# Side-chain replacements in a minibinder against a phasin domain-containing protein

The target is a phasin domain-containing protein from unclassified Deltaproteobacteria.

Target sequence: MKPIESWLTSFKGWVKKAGEFTAEESKVLSIRAKEAAHLTSLNAKKHKVTREYQETCAQIGQQVIGLSKGGNPNVVHEPKVRELISRASSLEKDMKKLEEEAEGYKQECNQEISQVHKKAA

Starting binder sequence: QRRRGDDDDDRRRRAVARALSYFLQGIQEVREILKEDGDDDDDADDFLYQATQNNFNVIISVL

The predicted pose of the binder on its target:
Amino acid sequence: MKPIESWLTSFKGWVKKAGEFTAEESKVLSIRAKEAAHLTSLNAKKHKVTREYQETCAQIGQQVIGLSKGGNPNVVHEPKVRELISRASSLEKDMKKLEEEAEGYKQECNQEISQVHKKAA
Amino acid sequence: QRRRGDDDDDRRRRAVARALSYFLQGIQEVREILKEDGDDDDDADDFLYQATQNNFNVIISVL
């Protein structure tokens, strides 16, 4: 089953139930839909960076194994290993940054919804 | 969608269209982010499926 076609079918059913939205509910829906889209994008970026981090760590392991078989005891001083470690460290920082962005955006959306409720009260 | 009160129908229709537009935009962005790994189509499809379900569950919880 196509994921998008299944989602659209479920969404059409939900729209039928939501035919009596108030102005407040419509605003909250818009904020939550925008939030979901942005968080989904950030989570996809984080997923991609996580895979790159894992691949980089695997490459470090391959270099260490190869150098050990060649009898080189100074693995961490090897320029290729140093380069890969630096890349892994940078990817780890990118993952933390994406996590912080996602959390900050969630809090901003929750605050915006809270303001919508205060105006309706 | 039934027409009842032009202002309420218009507001509702715009809200639904906006929500749908955001969902499709989010799905398209995920596809673009993950598609550079062409041999990972199954992984990207699994991620898209879970993301779609999570987004739908968030929206349902509003109502």
């Amino acid at each position: 089953m196509k994921p998008i076609e299944s989602w659209l079918t479920s969404f059409k059913g939900w729209v039928k139930k939501a035919g009596e939205f108030t102005a407040e509910e419509s605003k909250v829906l818009s904020i939550r839909a925008k939030e979901a889209a942005h968080l989904t994008s950030l989570n996809a970026k984080k997923h991609k960076v996580t895979r790159e981090y894992q691949e980089t760590c695997a490459q470090i392991g391959q270099q260490v194994i190869g150098l050990s078989k060649g009898g080189n005891p100074n693995v961490v001083h090897e320029p290729k290993v140093r380069e890969l470690i630096s890349r892994a460290s940078s990817l780890e920082k990118d993952m933390k940054k994406l996590e912080e962005e996602a959390e900050g955006y969630k809090q901003e959306c929750n605050q915006e919804i809270s303001q919508v409720h205060k105006k309706a009260a | 969608q039934r027409r009842r009160g032009d202002d309420d129908d218009d507001r509702r229709r715009r809200a639904v269209a906006r929500a749908l537009s955001y969902f499709l935009q989010g799905i398209q962005e995920v596809r673009e982010i993950l598609k550079e790994d062409g041999d990972d189509d199954d992984d990207a499809d699994d991620f898209l499926y879970q993301a779609t379900q999570n987004n739908f569950n968030v929206i349902i919880s509003v109502l």

All structures here are computed rather than measured, so every effect on binding is a prediction.

## Valine 58 to glutamate

Val58, on the binder's second helix, rests against the target's Arg32. With glutamate there, affinity is estimated to be lower than that of the starting design, which remains the baseline. The variant has no reliable bound position. A salt bridge to Arg32 looks plausible on paper, but valine's nonpolar contact with the arginine stem may be worth more.

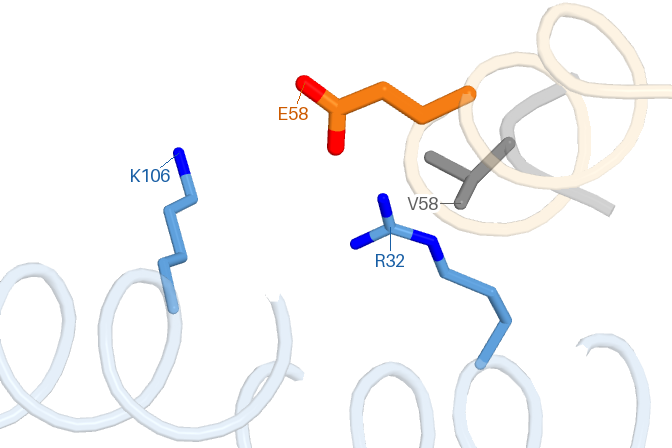
Valine 58 to glutamate, with the old side chain in gray, the new one in orange, and target residues Arg32 and Lys106 in blue. These views use one predicted model apiece and draw its polar contacts as dashes; a bond that most other predictions lack is treated as absent in the text.

## Arginine 11 to leucine

Arg11, on the binder's first helix, lies against the target's Ala23. Applied to the baseline, leucine is predicted to favor binding, and it is carried forward. Leu11 keeps the Ala23 contact, and probably suits that methyl group better than a long, charged side chain does. Elsewhere, binder Arg12 gains contact with target Glu20, while binder Leu63 loses target Phe21.

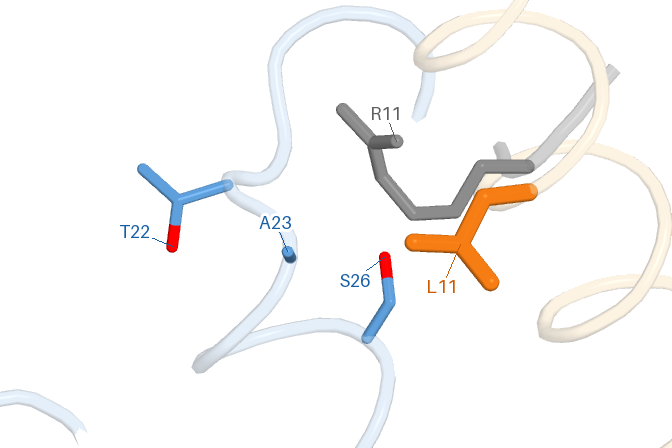
Arginine 11 to leucine, beside target residues Thr22, Ala23 and Ser26.

## Threonine 52 to methionine

Thr52, on the binder's second helix, touches the target's Trp7. Set against the baseline, the methionine variant shows about the same modeled binding and is not kept. Met52 finds no lasting partner, while binder Glu29 picks up packing against target Ser41. The threonine's contact may therefore contribute little.

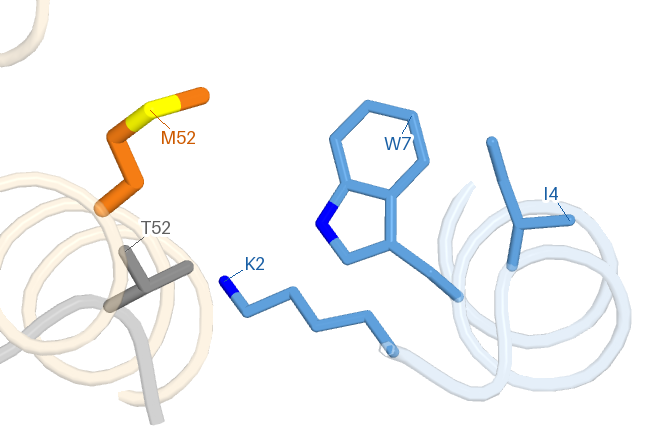
Threonine 52 to methionine, with target residues Lys2, Ile4 and Trp7.

## Aspartate 41 to tryptophan

Asp41, in the loop between the binder's helices, forms a salt bridge with the target's Arg51. On replacement with tryptophan, predicted affinity is lost, and the baseline stands. The model cannot place this variant with confidence. Removing the charge that pairs with Arg51 is the likely cost, though a bulky ring could also disturb the loop.

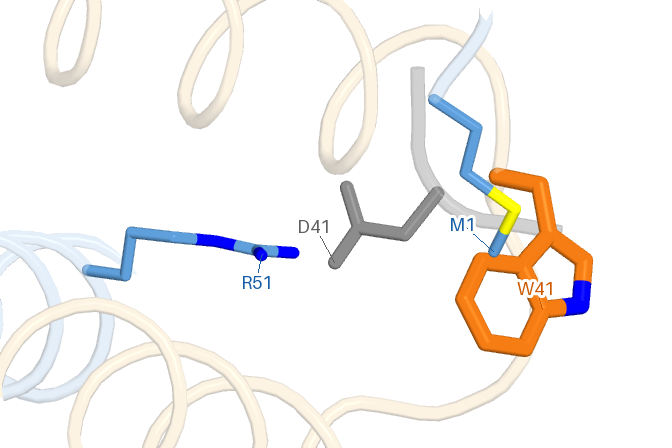
Aspartate 41 to tryptophan, with target residues Met1 and Arg51.

## Tyrosine 22 to isoleucine

Tyr22, on the binder's first helix, lies across the target's Ala33 and Lys34. In the isoleucine variant, recognition of the target is predicted to be far poorer, so tyrosine stays. No convincing complex emerges. A flat ring can cover both an alanine and the aliphatic part of a lysine, a surface that the shorter, branched isoleucine presumably cannot span.

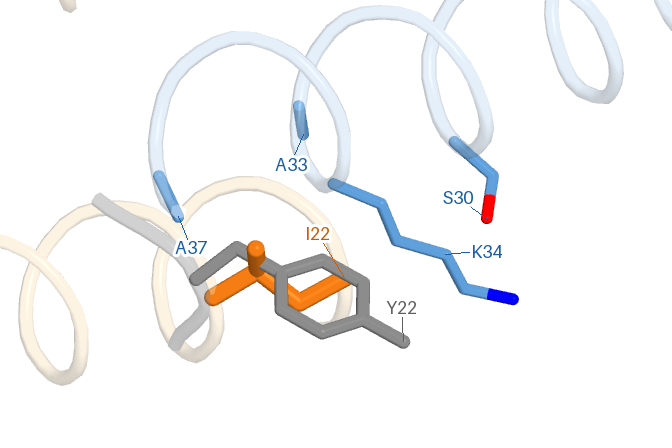
Tyrosine 22 to isoleucine, facing target residues Ser30, Ala33, Lys34 and Ala37.

## Asparagine 55 to tyrosine

Asn55, on the binder's second helix, touches the target's Ala36 and hydrogen-bonds to its Thr40. The tyrosine variant's affinity is estimated to be close to that of the baseline, which is retained. Tyr55 packs against target Ala33, Ala36 and Ala37 and hydrogen-bonds to the Ala33 backbone. The broader contact may simply offset the lost bond to Thr40.

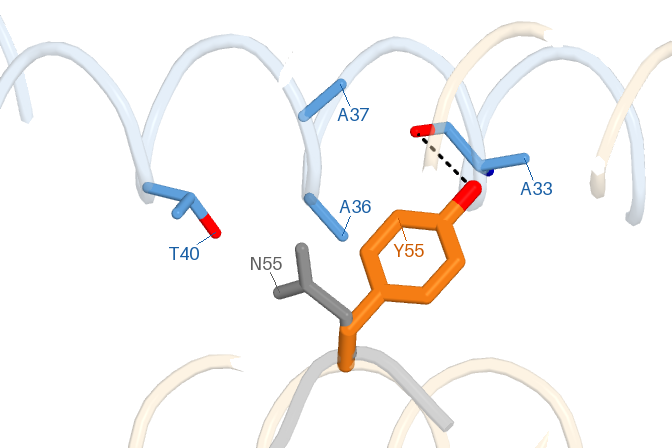
Asparagine 55 to tyrosine, among target residues Ala33, Ala36, Ala37 and Thr40.

## Aspartate 43 to histidine

Asp43, early in the binder's second helix, hydrogen-bonds to the target's His47 and forms a salt bridge with its Arg51. Histidine here is predicted to disfavor binding and is dropped. Its contacts are too uncertain to read. As at position 41, the replacement removes a carboxylate from Arg51, which suggests that this patch prefers acidic partners.

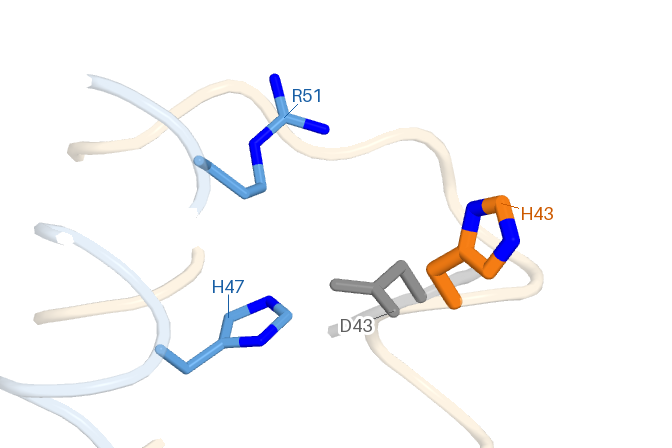
Aspartate 43 to histidine, with target residues His47 and Arg51.

## Tyrosine 22 to glutamate

This step puts glutamate in place of the binder ring that covers target Ala33 and Lys34. Compared with the baseline, the variant's computed binding is inferior, and Tyr22 stays. There is no dependable docked structure to inspect. Glutamate could in principle pair with Lys34, but any such attraction apparently fails to replace the ring's packing.

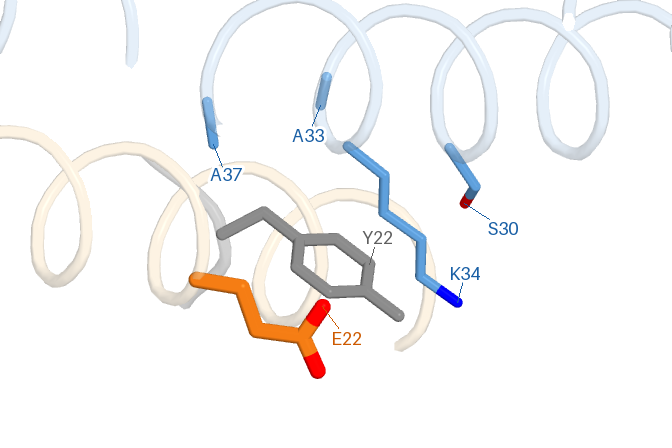
Tyrosine 22 to glutamate, facing target residues Ser30, Ala33, Lys34 and Ala37.

## Tyrosine 49 to histidine

Tyr49, on the binder's second helix, sits against the target's Pro3. With histidine, predicted affinity is neither gained nor lost, and the baseline is unchanged. His49 makes no persistent contact, and binder Gln53 no longer packs against target Trp7. This edge of the interface seems to bear little load.

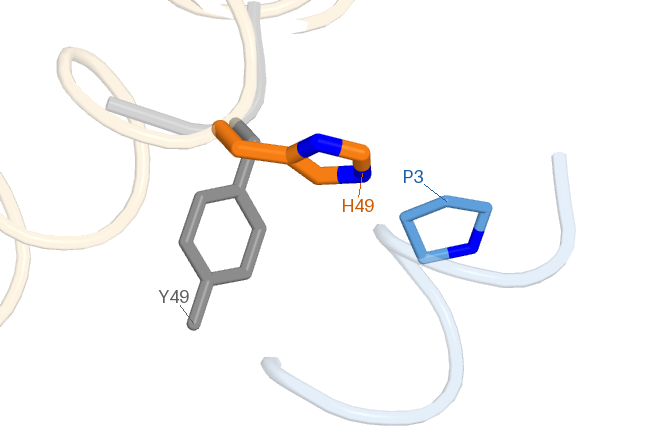
Tyrosine 49 to histidine, near target residue Pro3.

## Aspartate 8 to glycine

Asp8, early in the binder's first helix, has no consistent contact with the target. In the glycine variant, recognition is predicted to be better, and Gly8 joins Leu11 in the baseline. Gly8 just grazes target Glu20 and Phe21, while binder Ala15, Val16 and Phe56 gain contacts with target Phe21, Phe11 and Trp14, respectively. Removing a negative side chain near Glu20 may let the helix settle closer to this target loop.

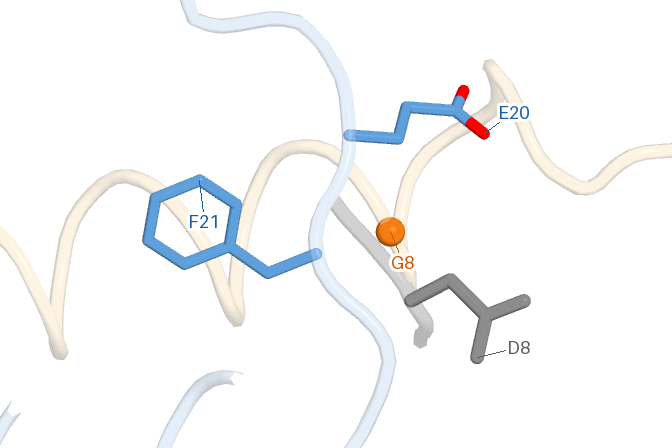
Aspartate 8 to glycine, beside target residues Glu20 and Phe21.

## Glutamate 29 to valine

Glu29, on the binder's first helix, both packs against and hydrogen-bonds to the target's Ser41. The valine variant's affinity is estimated to be far lower than the baseline's, so it is discarded. The model settles on no trustworthy arrangement. Valine's side chain cannot accept the serine's hydrogen bond and is less favorable in a helix, and either could contribute.

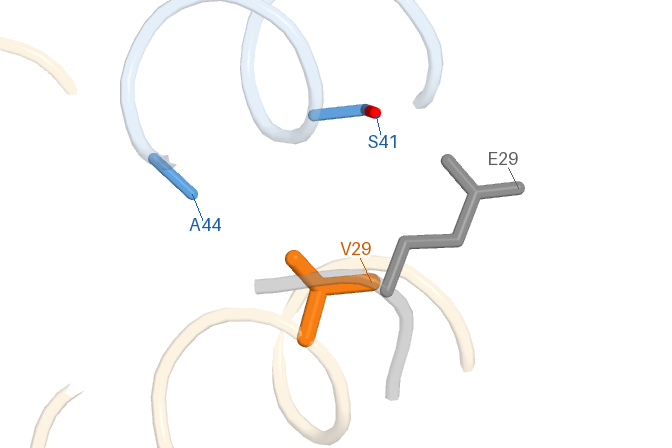
Glutamate 29 to valine, with target residues Ser41 and Ala44.

## Isoleucine 60 to alanine

Ile60, near the end of the binder's second helix, leans on the target's Trp14. Applied to the baseline, alanine is predicted to favor binding strongly, and it is carried forward. Ala60 still touches Trp14. On the first helix, binder Arg12 gains hydrogen bonds to the backbone of target Trp14 and Lys17, and binder Arg13 reaches target Val15, although some packing is lost elsewhere. The smaller side chain probably relieves crowding at Trp14 and lets this end of the binder seat better.

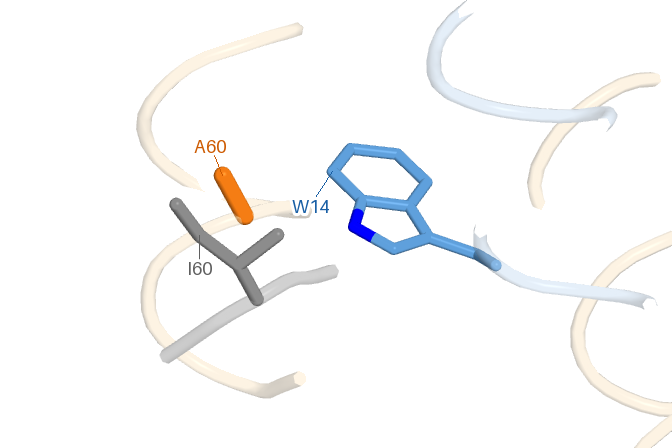
Isoleucine 60 to alanine, beside target residue Trp14.

## Aspartate 7 to serine

Asp7, on the binder's first helix, has no regular partner on the target. Set against the baseline, the serine variant is indistinguishable in predicted binding and is not adopted. Ser7 does not engage the target either. The gain at neighboring position 8 thus looks local, rather than a general reward for removing negative charge.

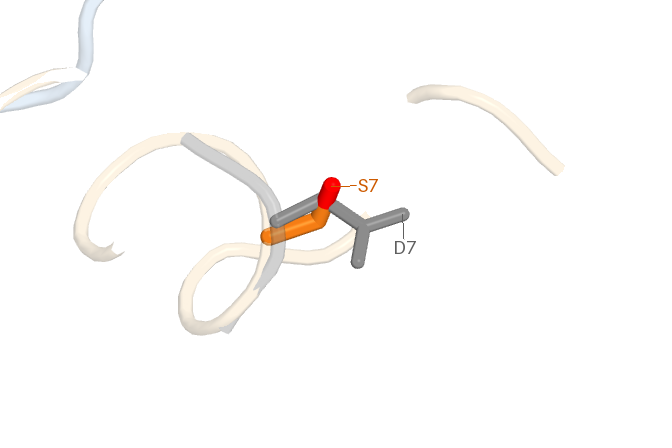
Aspartate 7 to serine, with no target residue near enough to draw.

## Tyrosine 22 to glutamate, alongside Gly8 and Ala60

The baseline now includes Gly8 and Ala60, and its Tyr22 still covers target Ala33 and Lys34. As a result of the glutamate replacement, a great deal of predicted affinity is lost, and tyrosine is retained. Again the variant cannot be placed reliably. The penalty is larger than before, so the gains elsewhere do not appear to make the ring dispensable.

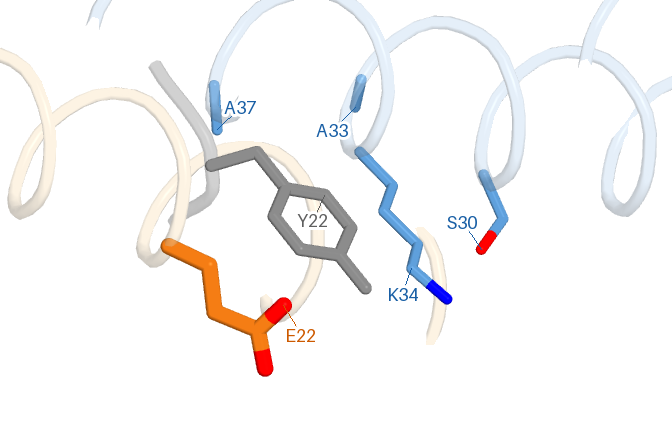
Tyrosine 22 to glutamate, with target residues Ser30, Ala33, Lys34 and Ala37.

## Phenylalanine 56 to leucine

Phe56, on the binder's second helix, nestles among the target's Trp7, Ser10, Phe11 and Trp14. In the leucine variant, modeled recognition is far poorer, and the baseline holds. Leu56 only brushes Trp7, Ser10 and Trp14. Binder Tyr49 and Gln53 lose interactions with Trp7, while binder Leu20 and Leu24 gain them. Leucine is hydrophobic too, but likely lacks the size and flat face to fill this aromatic cluster.

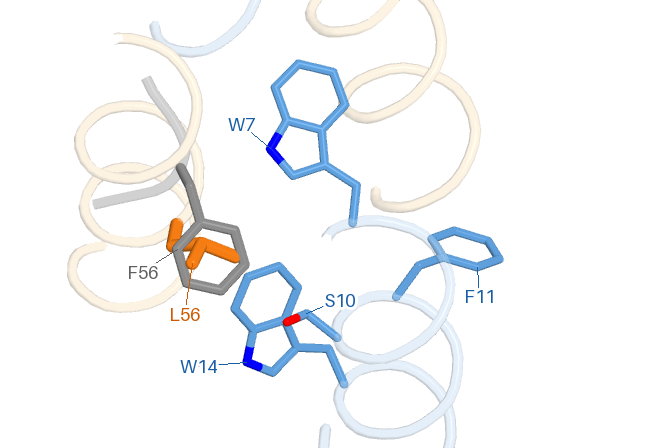
Phenylalanine 56 to leucine, among target residues Trp7, Ser10, Phe11 and Trp14.

## Aspartate 45 to alanine

Asp45, on the binder's second helix, makes no sustained contact with the target. The alanine variant's affinity is estimated to be near the baseline's, and aspartate stays. Ala45 is equally unengaged. Binder Asn55 gains a hydrogen bond to the target's Ala36 backbone and binder Glu29 loses its bond to target Ser41, with no evident net effect.

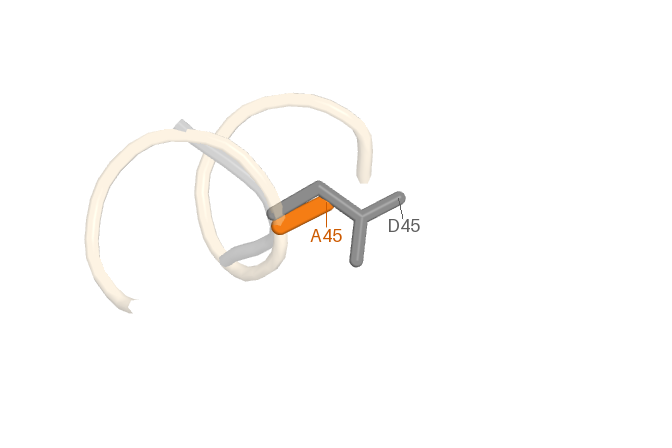
Aspartate 45 to alanine, with no target residue close enough to show.

## Leucine 11 to phenylalanine

Leu11, on the binder's first helix, now lightly touches the target's Phe21, Thr22, Ala23 and Ser26. Phenylalanine is predicted to disfavor binding strongly, so leucine stays. Phe11 packs against Ala23 and Ser26, but binder Gly8 loses its backbone hydrogen bond with Phe21. Binder Arg12 also gives up its bonds to the backbone of target Trp14 and Val15, bonding to that of Phe21 instead. The larger ring may wedge the helix out of its earlier fit.

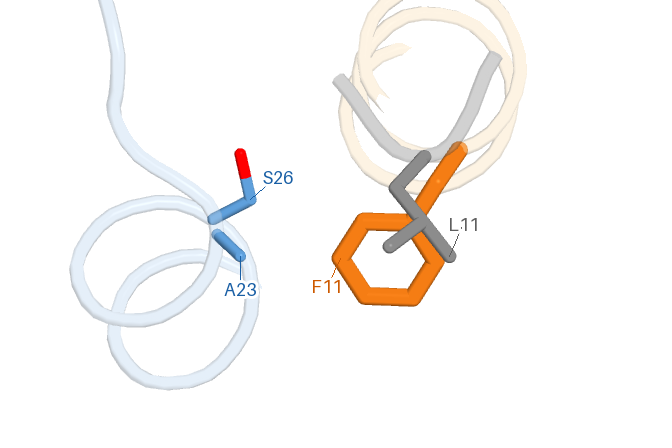
Leucine 11 to phenylalanine, beside target residues Ala23 and Ser26.

## The resulting design and what the target prefers

The best design combines arginine 11 to leucine, aspartate 8 to glycine and isoleucine 60 to alanine, and is predicted to bind far better than the start.

Final binder sequence: QRRRGDDGDDLRRRAVARALSYFLQGIQEVREILKEDGDDDDDADDFLYQATQNNFNVIASVL

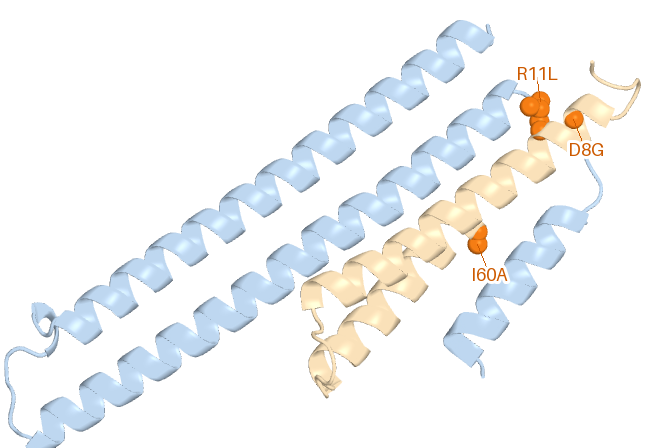
The whole final complex, with the target in pale blue, the binder in pale orange, and the side chains that differ from the start as orange spheres.

The predictions favor aromatic rings at binder positions 22 and 56: tyrosine across target Ala33 and Lys34, and phenylalanine among target Trp7, Phe11 and Trp14. The aliphatic substitutes tried there are very costly, and glutamate at 22 is also one to avoid. They also favor keeping glutamate at 29, opposite target Ser41, and aspartates at 41 and 43, opposite target Arg51. An acid is not automatically welcome near a target base, however, since valine is preferred to glutamate at 58.

Around the target's Trp14 and the loop that follows it, predicted binding benefits from smaller side chains: glycine at binder position 8, alanine at 60, and leucine rather than arginine or phenylalanine at 11. Bulk here is best avoided, probably because the binder must come close for its Gly8 and Arg12 to bond to the target backbone. The replacements tried at binder positions 7, 45, 49, 52 and 55 change predicted binding little, so these appear to be the more forgiving sites.